Design review of a minibinder against a Nibrella saemangeumensis response regulator

The target is a response regulator from Nibrella saemangeumensis, or possibly one domain of it.

Target sequence: MSSIRNSLIYIVDDHHPDRQLLLYELEKQCTNCHIIGFVSGSSLFSILQDTSRHRLPNLILLSLHMQGVDGPAILDFIKTNPVFRRIPVIIMAHRASPEEVMLSYDKGSTAFMNKPQSAAQAETMVAVINHYWLDVAELPMGYK

Starting binder sequence: LKEFSPEEELQMYKLAVELARNGFKPSDEEIEEMIRGAFPGDEEAVQKMKKYVENQKRLMAAMQ

Modelled complex:
């Protein structure tokens, strides 16, 4: 099996139950993943600063709506940065207007997903993420 | 150890975006002036942003 695949996933969400549900499902379904949860944009900024001691993530799951520094601000930062712009970012929200969805794609999000409303939806969503983005897809970070 | 206020954090993200859009091309002195202007009297924020710029320039050079 792909035991040498060592995916690093960031989950950025200030809502503890949503963040923990995704973290639990990812840890359960992805046997060769390292998942780091961030409660705010400030902790994310600090980690991305120290790239000499931390490799870049292969995938970021980013909540659209957060207090303080929100999803759009973080997305803009990631996608305007010449080093970070290649990291796939999936935006997640319980509810987003069509305008918010369009803006996320305009700012360079890789995908937009509705947050799961049940354990079953979370299991399904994570199965899709694990299979497509973590197993099948060739991610830009792996090419360079 | 030190926590930055939400306003300081947002300013850090905005400055990082501005610097990235300029391609980090301003001189080191000009960039430091931009950082100090954004965080007047806050040496911890200034040093954090200076470290960010140094790391970004190193990583960009390695991409060559």
């Amino acid at each position: 099996m792909s035991s040498i695949r060592n995916s690093l996933i960031y989950i950025v969400d200030d809502h503890h139950p949503d963040r923990q549900l995704l973290l639990y499902e990812l840890e359960k379904q992805c046997t060769n993943c390292h998942i780091i949860g961030f409660v705010s944009g400030s902790s994310l900024f600090s980690i991305l600063q120290d790239t000499s001691r931390h490799r870049l993530p292969n995938l970021i799951l980013l909540s659209l709506h957060m207090q303080g520094v929100d999803g759009p601000a973080i997305l803009d930062f990631i996608k305007t940065n010449p080093v970070f712009r290649r990291i796939p970012v999936i935006i997640m929200a319980h509810r987003a207007s069509p305008e918010e969805v369009m803006l996320s794609y305009d700012k360079g999000s890789t995908a937009f997903m509705n947050k799961p409303q049940s354990a079953a939806q979370a299991e399904t969503m994570v199965a899709v993420i694990n299979h497509y983005w973590l197993d099948v897809a060739e991610l830009p970070m792996g090419y360079k | 150890l030190k926590e930055f206020s939400p306003e300081e954090e947002l300013q850090m993200y905005k400055l990082a975006v501005e610097l990235a859009r300029n391609g980090f091309k301003p001189s080191d002195e000009e960039i430091e002036e931009m950082i100090r202007g954004a965080f007047p009297g806050d040496e911890e924020a200034v040093q954090k942003m200076k470290k960010y710029v140094e790391n970004q320039k190193r990583l960009m050079a390695a991409m060559q």

All structures and effects on binding described here come from computation, and none has been measured.

The first variant pairs p.Met12Gln with p.Arg21Asp in the binder's first helix. Met12 grazes the target's Phe45, and Arg21 forms a salt bridge with its Asp76. The variant is predicted to associate far less readily than the starting design, which remains the baseline. No reliable pose emerges. An acid facing Asp76 would turn attraction into repulsion, though the change at position 12 may also contribute.

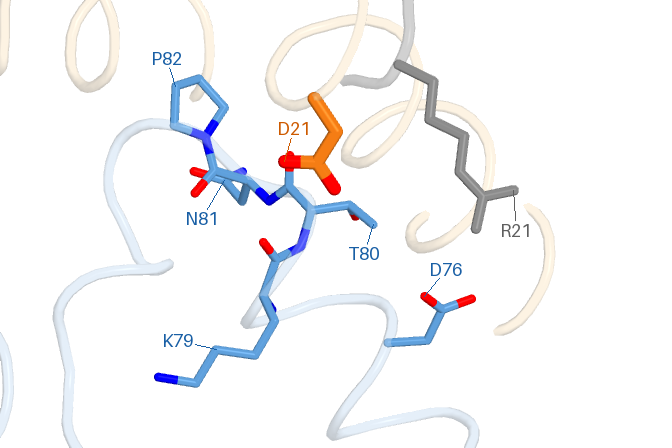
The p.Arg21Asp change, overlaid on the earlier pose near target Asp76, Lys79 and Thr80, with the old side chain gray, the new one orange and target residues blue. Dashes in these pictures mark polar contacts in a single prediction; a bond that most other predictions lack is treated as absent in the text.

Next, p.Arg21Tyr replaces the same salt-bridging arginine, while p.Lys48Tyr replaces a third-helix lysine that rests on target Phe45 and hydrogen bonds to Ser46. As far as predicted binding goes, the pair is highly detrimental and is dropped. The binder's placement is again uncertain. Losing the charge pair is a plausible cause, but a bulky ring at position 48 could also be responsible.

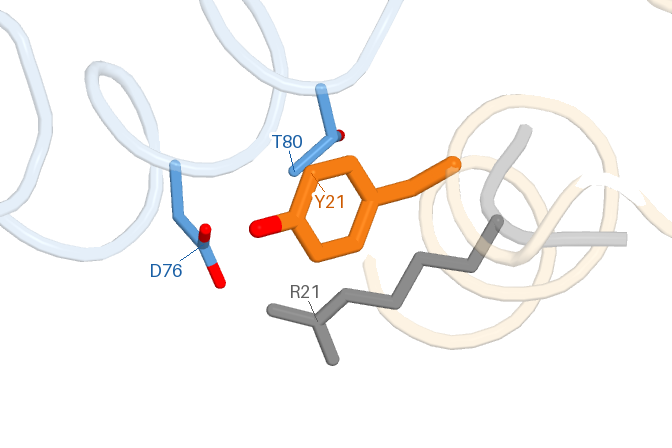
The p.Arg21Tyr change, overlaid on the earlier pose beside target Asp76 and Thr80.

The change p.Ala20Ser alters a first-helix alanine that lightly brushes target Thr80, Asn81 and Pro82. Taken on its own, it appears to disfavor binding strongly in the model and is set aside. The complex has no dependable pose. Serine is more polar and less suited to helices, but such faint original contacts do not explain so large an effect.

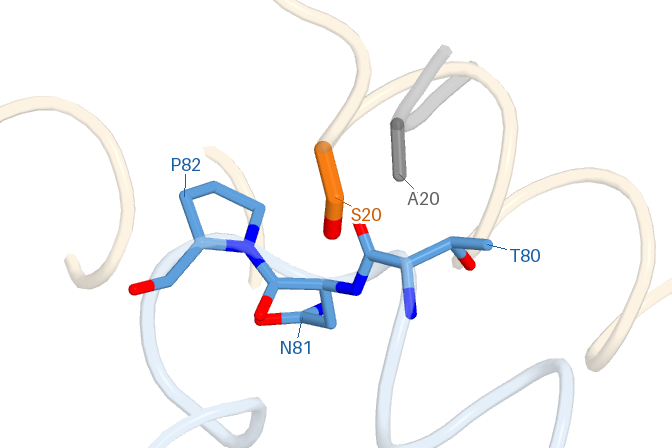
The p.Ala20Ser change, overlaid on the earlier pose near target Thr80, Asn81 and Pro82.

Earlier in that helix, p.Leu10Val shortens a leucine that only skims target Val69 and Ala73. This variant is expected to associate more readily and becomes the baseline. Val10 settles against Val69, although binder Val17 loses contact with target Thr80. A compact, branched side chain probably fits this nonpolar spot more snugly.

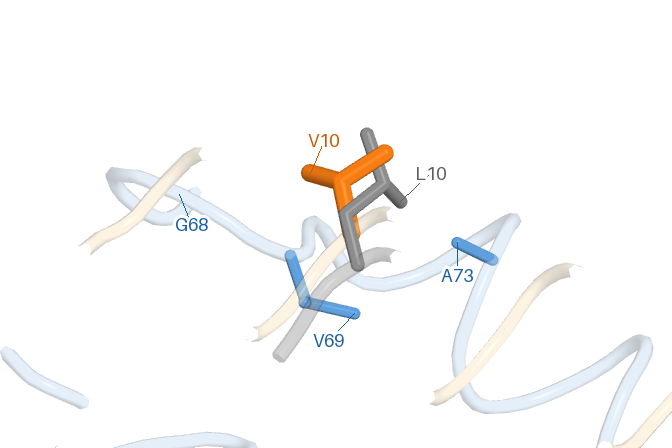
The p.Leu10Val change with target Gly68, Val69 and Ala73.

In the third helix, p.Gln56Met replaces a glutamine that hydrogen bonds to target Asn81. For predicted binding, the change is beneficial, and it joins the baseline. Met56 gives up that bond and lies against target Gln49, Val83 and Phe84. Covering this largely hydrophobic patch with a flexible, nonpolar chain seems to be worth more than the polar contact.

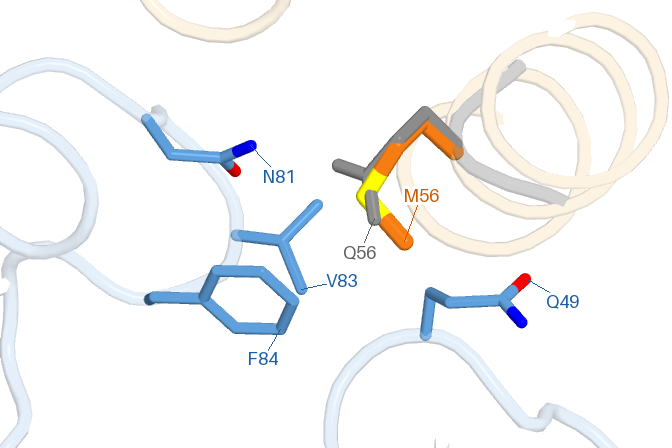
The p.Gln56Met change with target Gln49, Asn81, Val83 and Phe84.

The changes p.Met49Phe and p.Asn55Asp come together in the third helix. Binder Met49 rests on target Phe45, while Asn55 hydrogen bonds to the backbone and side chain of target Gln49 and touches Thr51. Jointly they appear to disfavor binding in the prediction, so neither stays. Binder Phe49 still meets Phe45, but Asp55 hardly reaches target Gln49, and binder Met56 loses it too. Aspartate lacks asparagine's hydrogen bond donor, a likely cost that this pairing cannot isolate.

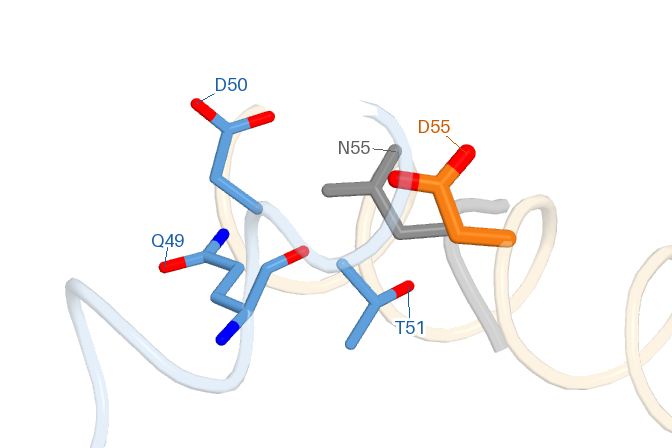
The p.Asn55Asp change with target Gln49, Asp50 and Thr51.

Another variant combines p.Tyr13Phe and p.Lys48Val. Binder Tyr13, in the first helix, sits among target Gly41, Phe45, Val69, Ile74 and Phe77 and hydrogen bonds to the backbone at Gly41 and Phe45. Binder Lys48 bonds to target Ser46. The variant is predicted to associate more readily, and both changes enter the baseline. Phe13 keeps the same neighbors without the hydrogen bonds, and Val48 only grazes Phe45. Binder Phe4 now reaches target Ser42, while binder Pro6 and Val10 ease away from target Gly68 and Val69. The hydrophobic pocket may prefer a ring without a hydroxyl, but either change could account for the gain.

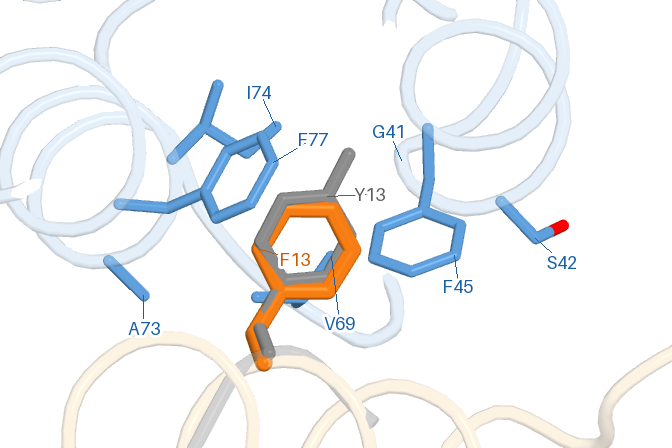
The p.Tyr13Phe change among target Gly41, Phe45, Val69, Ile74 and Phe77.

With p.Arg58Tyr, a third-helix arginine that hydrogen bonds to target Thr51 becomes aromatic. As far as modelled binding goes, the change is about neutral, and the baseline keeps arginine. Tyr58 leans on Thr51, so packing apparently makes up for the lost bond.

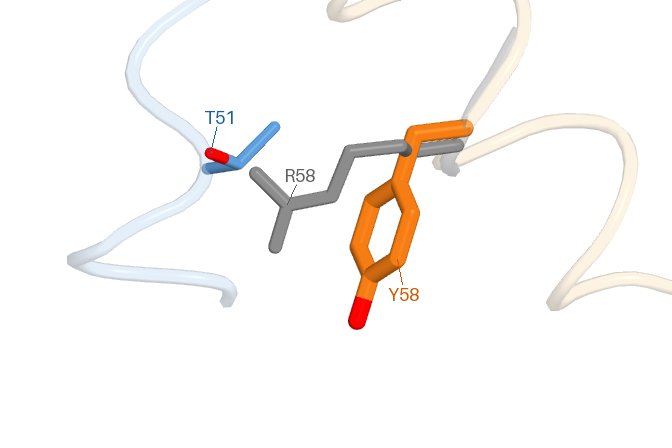
The p.Arg58Tyr change beside target Thr51.

The change p.Ala16Leu enlarges a first-helix alanine that lies against target Phe77. By itself, it is predicted to disfavor binding and is not kept. Leu16 reaches both Phe45 and Phe77, and some contacts appear elsewhere. However, binder Met12 and Met49 lose Phe45, and binder Glu9 trades its bond to the target's Val69 backbone for one to Ser40. The extra bulk probably displaces neighbors that already fit well.

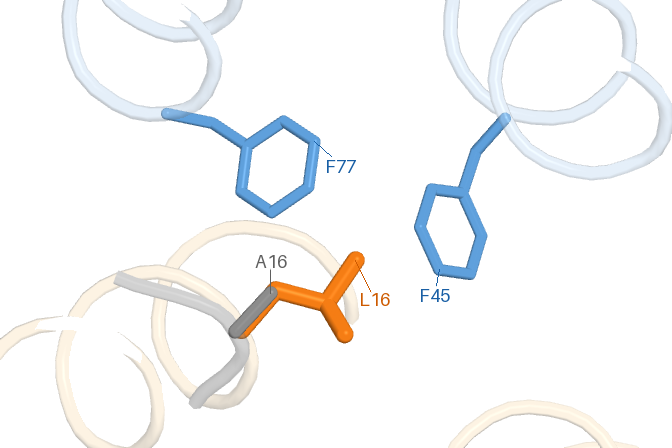
The p.Ala16Leu change with target Phe45 and Phe77.

Back at binder position 10, p.Val10Ile lengthens a valine that now only brushes target Gly68 and Val69. The variant is expected to associate about as readily as the baseline, which stands. Ile10 packs against both residues, and binder Pro6 regains Gly68. Valine and isoleucine both branch close to the backbone, and that shape may matter more than the added contact.

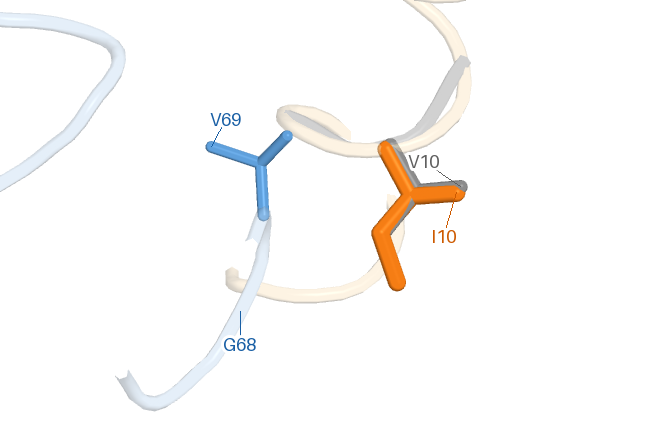
The p.Val10Ile change with target Gly68 and Val69.

In the third helix, p.Lys51Glu reverses the charge of a binder lysine that scarcely meets target Gln49. For predicted binding, this is roughly neutral, and it is not carried forward. Glu51 is just as marginal a contact, which likely explains why its charge matters little.

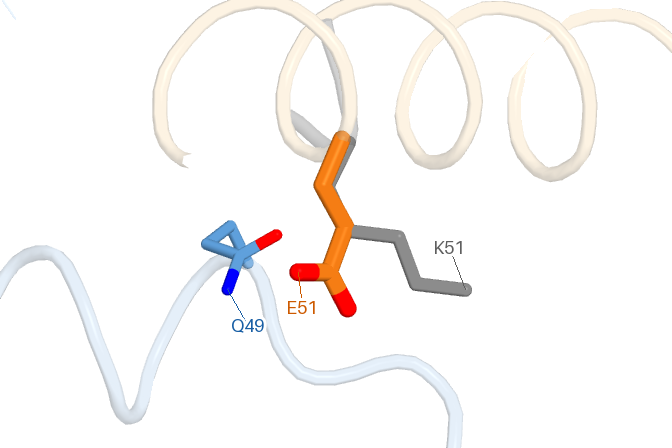
The p.Lys51Glu change near target Gln49.

The next variant joins p.Met12Tyr to p.Arg58Ile. In the baseline, binder Met12 lies on target Ser42 and Phe45, and Arg58 bonds to target Thr51. Together the changes appear to disfavor binding heavily in the model and are discarded. Neither new residue holds a stable contact with the target. Since the Arg58 bond proved replaceable, suspicion falls more on position 12, although isoleucine also fails to supply the packing that Tyr58 did.

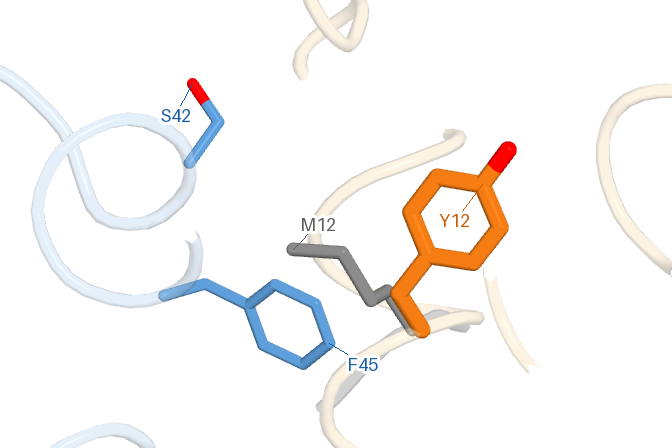
The p.Met12Tyr change with target Ser42 and Phe45.

The pair p.Phe4Leu and p.Met12Phe alters a binder loop residue resting on target Ser42, along with the methionine that spans Ser42 and Phe45. This variant is predicted to associate far less readily, so the baseline holds. Leu4 stays on Ser42 and adds a backbone hydrogen bond, while Phe12 touches only Phe45. Binder Leu1 moves onto target Phe45, Ser46 and Gln49, and binder Phe13 and Met49 lose Phe45. A rigid ring at position 12 may disturb the packing around Phe45, though the loop change could do so too.

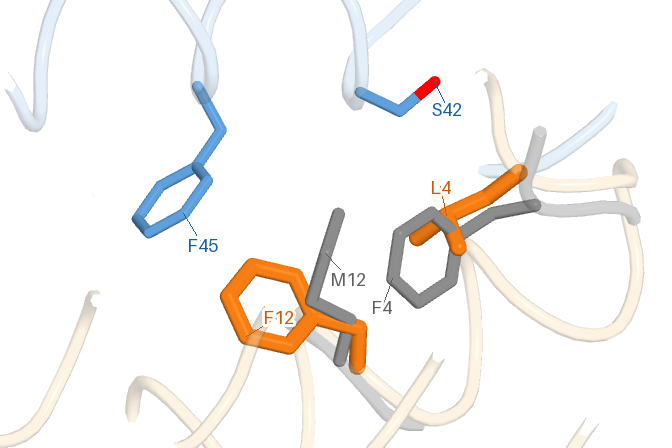
The p.Met12Phe and p.Phe4Leu changes with target Ser42 and Phe45.

In the first helix, p.Phe13Leu accompanies p.Arg21Glu. Binder Phe13 fills the pocket between target Gly41, Phe45, Val69, Ile74 and Phe77, and Arg21 pairs with target Asp76 while touching Thr80. As far as computed binding goes, the combination is severely detrimental and is rejected. No convincing pose is found. A smaller pocket residue and an acid facing Asp76 are each credible causes.

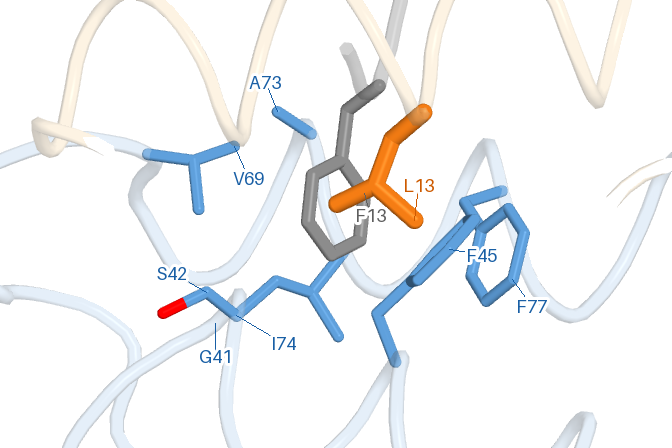
The p.Phe13Leu change, overlaid on the earlier pose among target Gly41, Phe45, Val69, Ile74 and Phe77.

The change p.Phe13Ile replaces that same pocket-filling ring with nothing else altered. Taken on its own, it is predicted to disfavor binding strongly, and phenylalanine stays. Ile13 touches target Val69, Ala73 and Phe77 but no longer reaches Gly41, Phe45 or Ile74. Binder Glu9 also loses its bonds to the target backbone at Ser42 and Val69. Hydrophobicity alone seems insufficient here, and the pocket probably needs a ring's length and flat shape.

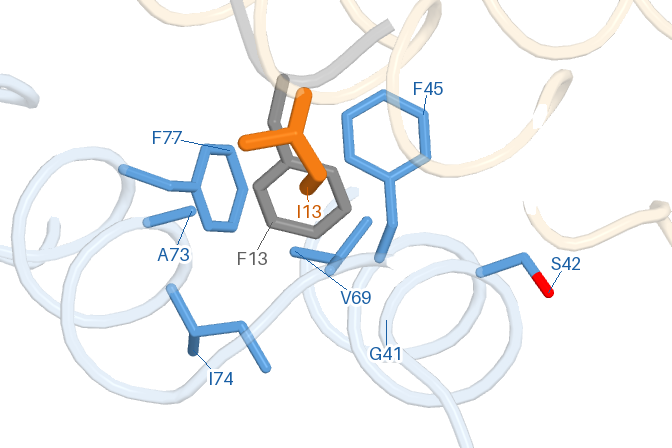
The p.Phe13Ile change among target Gly41, Phe45, Val69, Ala73, Ile74 and Phe77.

One helical turn along, p.Val17Tyr enlarges a binder valine that sits against target Asp76 and Phe77. The variant is expected to associate less readily than the baseline and is left behind. Tyr17 contacts Asp76 and Thr80 but leaves Phe77, and binder Arg21 loses its salt bridge. The ring probably intrudes where the arginine meets Asp76.

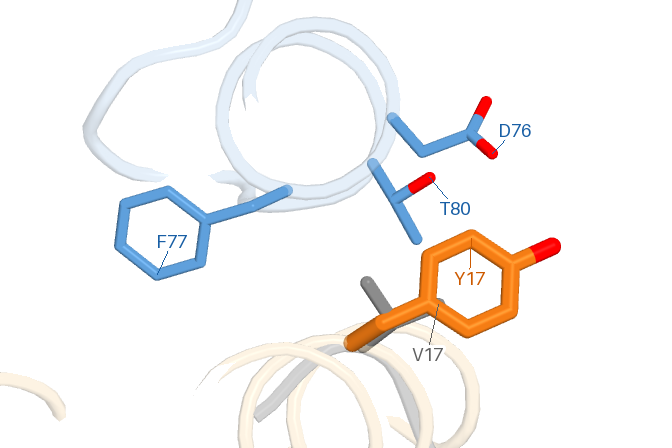
The p.Val17Tyr change with target Asp76, Phe77 and Thr80.

In the third helix, p.Tyr52Trp is paired with p.Arg58Phe. Binder Tyr52 packs against target Phe45, Gln49 and Phe77 and hydrogen bonds to Asn81, while Arg58 bonds to target Thr51. For predicted binding, the pair is detrimental and is not adopted. Trp52 keeps the packing but loses the Asn81 bond, Phe58 hardly meets Thr51, and binder Met56 slips off target Val83. The larger ring may crowd Met56, though the two changes cannot be separated.

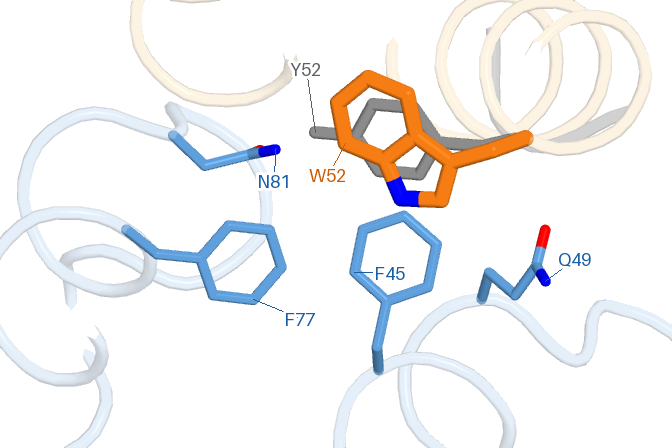
The p.Tyr52Trp change with target Phe45, Gln49, Phe77 and Asn81.

The same p.Tyr52Trp change also comes with p.Met63Gln, which replaces a methionine resting on target Val83 near the binder's C-terminus. Together they appear to disfavor binding in the model, and the baseline is unchanged. Gln63 only skims target Pro82, Val83 and Arg86, and binder Arg58 loses its bond to target Thr51. Once more, Trp52 makes no bond to Asn81 and Met56 leaves Val83. The repetition points toward tryptophan as a liability, though it is never tested alone.

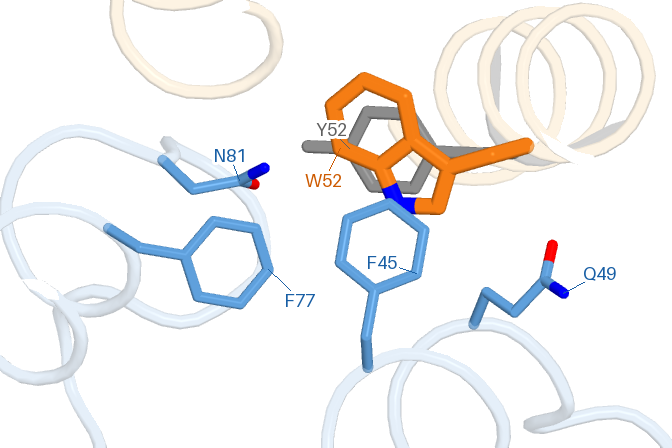
The p.Tyr52Trp change in this second pairing, with target Phe45, Gln49, Phe77 and Asn81.

The changes p.Ala20Asp and p.Arg58Leu replace the binder alanine now lying against target Asn81 and the arginine bonded to target Thr51. The variant is predicted to associate less readily, and neither change is retained. Asp20 touches Thr80 and hydrogen bonds to Asn81, while Leu58 has no lasting contact with the target. The cost of partly burying a charge, or of leaving Thr51 without this partner, may outweigh the new bond.

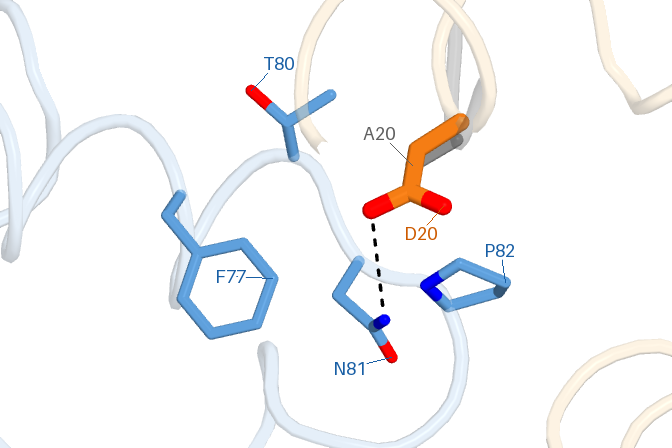
The p.Ala20Asp change with target Phe77, Thr80, Asn81 and Pro82.

The best design overall carries p.Leu10Val, p.Tyr13Phe, p.Lys48Val and p.Gln56Met. It is predicted to bind far better than the starting design, and its interface is modelled with confidence.

Final binder sequence: LKEFSPEEEVQMFKLAVELARNGFKPSDEEIEEMIRGAFPGDEEAVQVMKKYVENMKRLMAAMQ

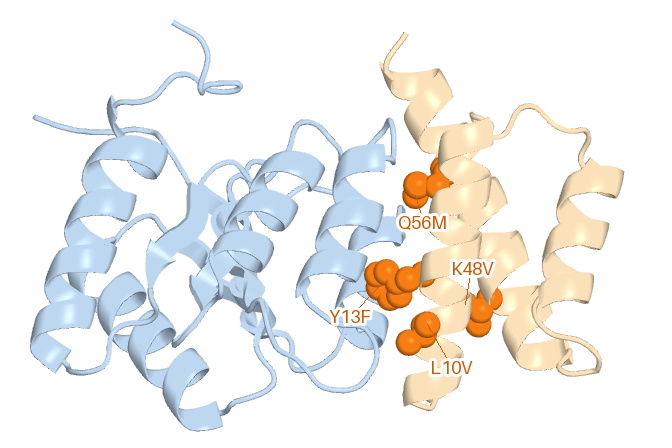
The whole final complex, with the target pale blue, the binder pale orange and side chains that differ from the start shown as orange spheres.

For this target, the predictions favor a binder that covers Phe45 and Phe77 closely without crowding them. They favor an aromatic ring at binder position 13, with phenylalanine in the best design, flanked by flexible Met12 and Met49, small Ala16 and compact Val17. Valine or isoleucine suits binder position 10, near target Val69. On the third helix, they favor Tyr52 bridging the target's aromatic patch and Asn81, and methionine at position 56 against target Val83 and Phe84. Binder Leu59, Met60 and Met63 extend that nonpolar cover over target Pro82 and Val83.

Around this core, the predictions favor keeping binder Arg21 opposite target Asp76, binder Glu9 at target Ser42 and Val69, and binder Asn55 at target Gln49, although none of these is tested by a lone change. Binder position 51 tolerates either charge, and position 58 accepts arginine or tyrosine. The changes to avoid are isoleucine at binder position 13, added bulk at 16 or 17, and serine at 20. On the weaker evidence of paired changes, the predictions also discourage replacing binder Met12 or Arg21, or placing leucine at 13, aspartate at 20 or 55, or tryptophan at 52.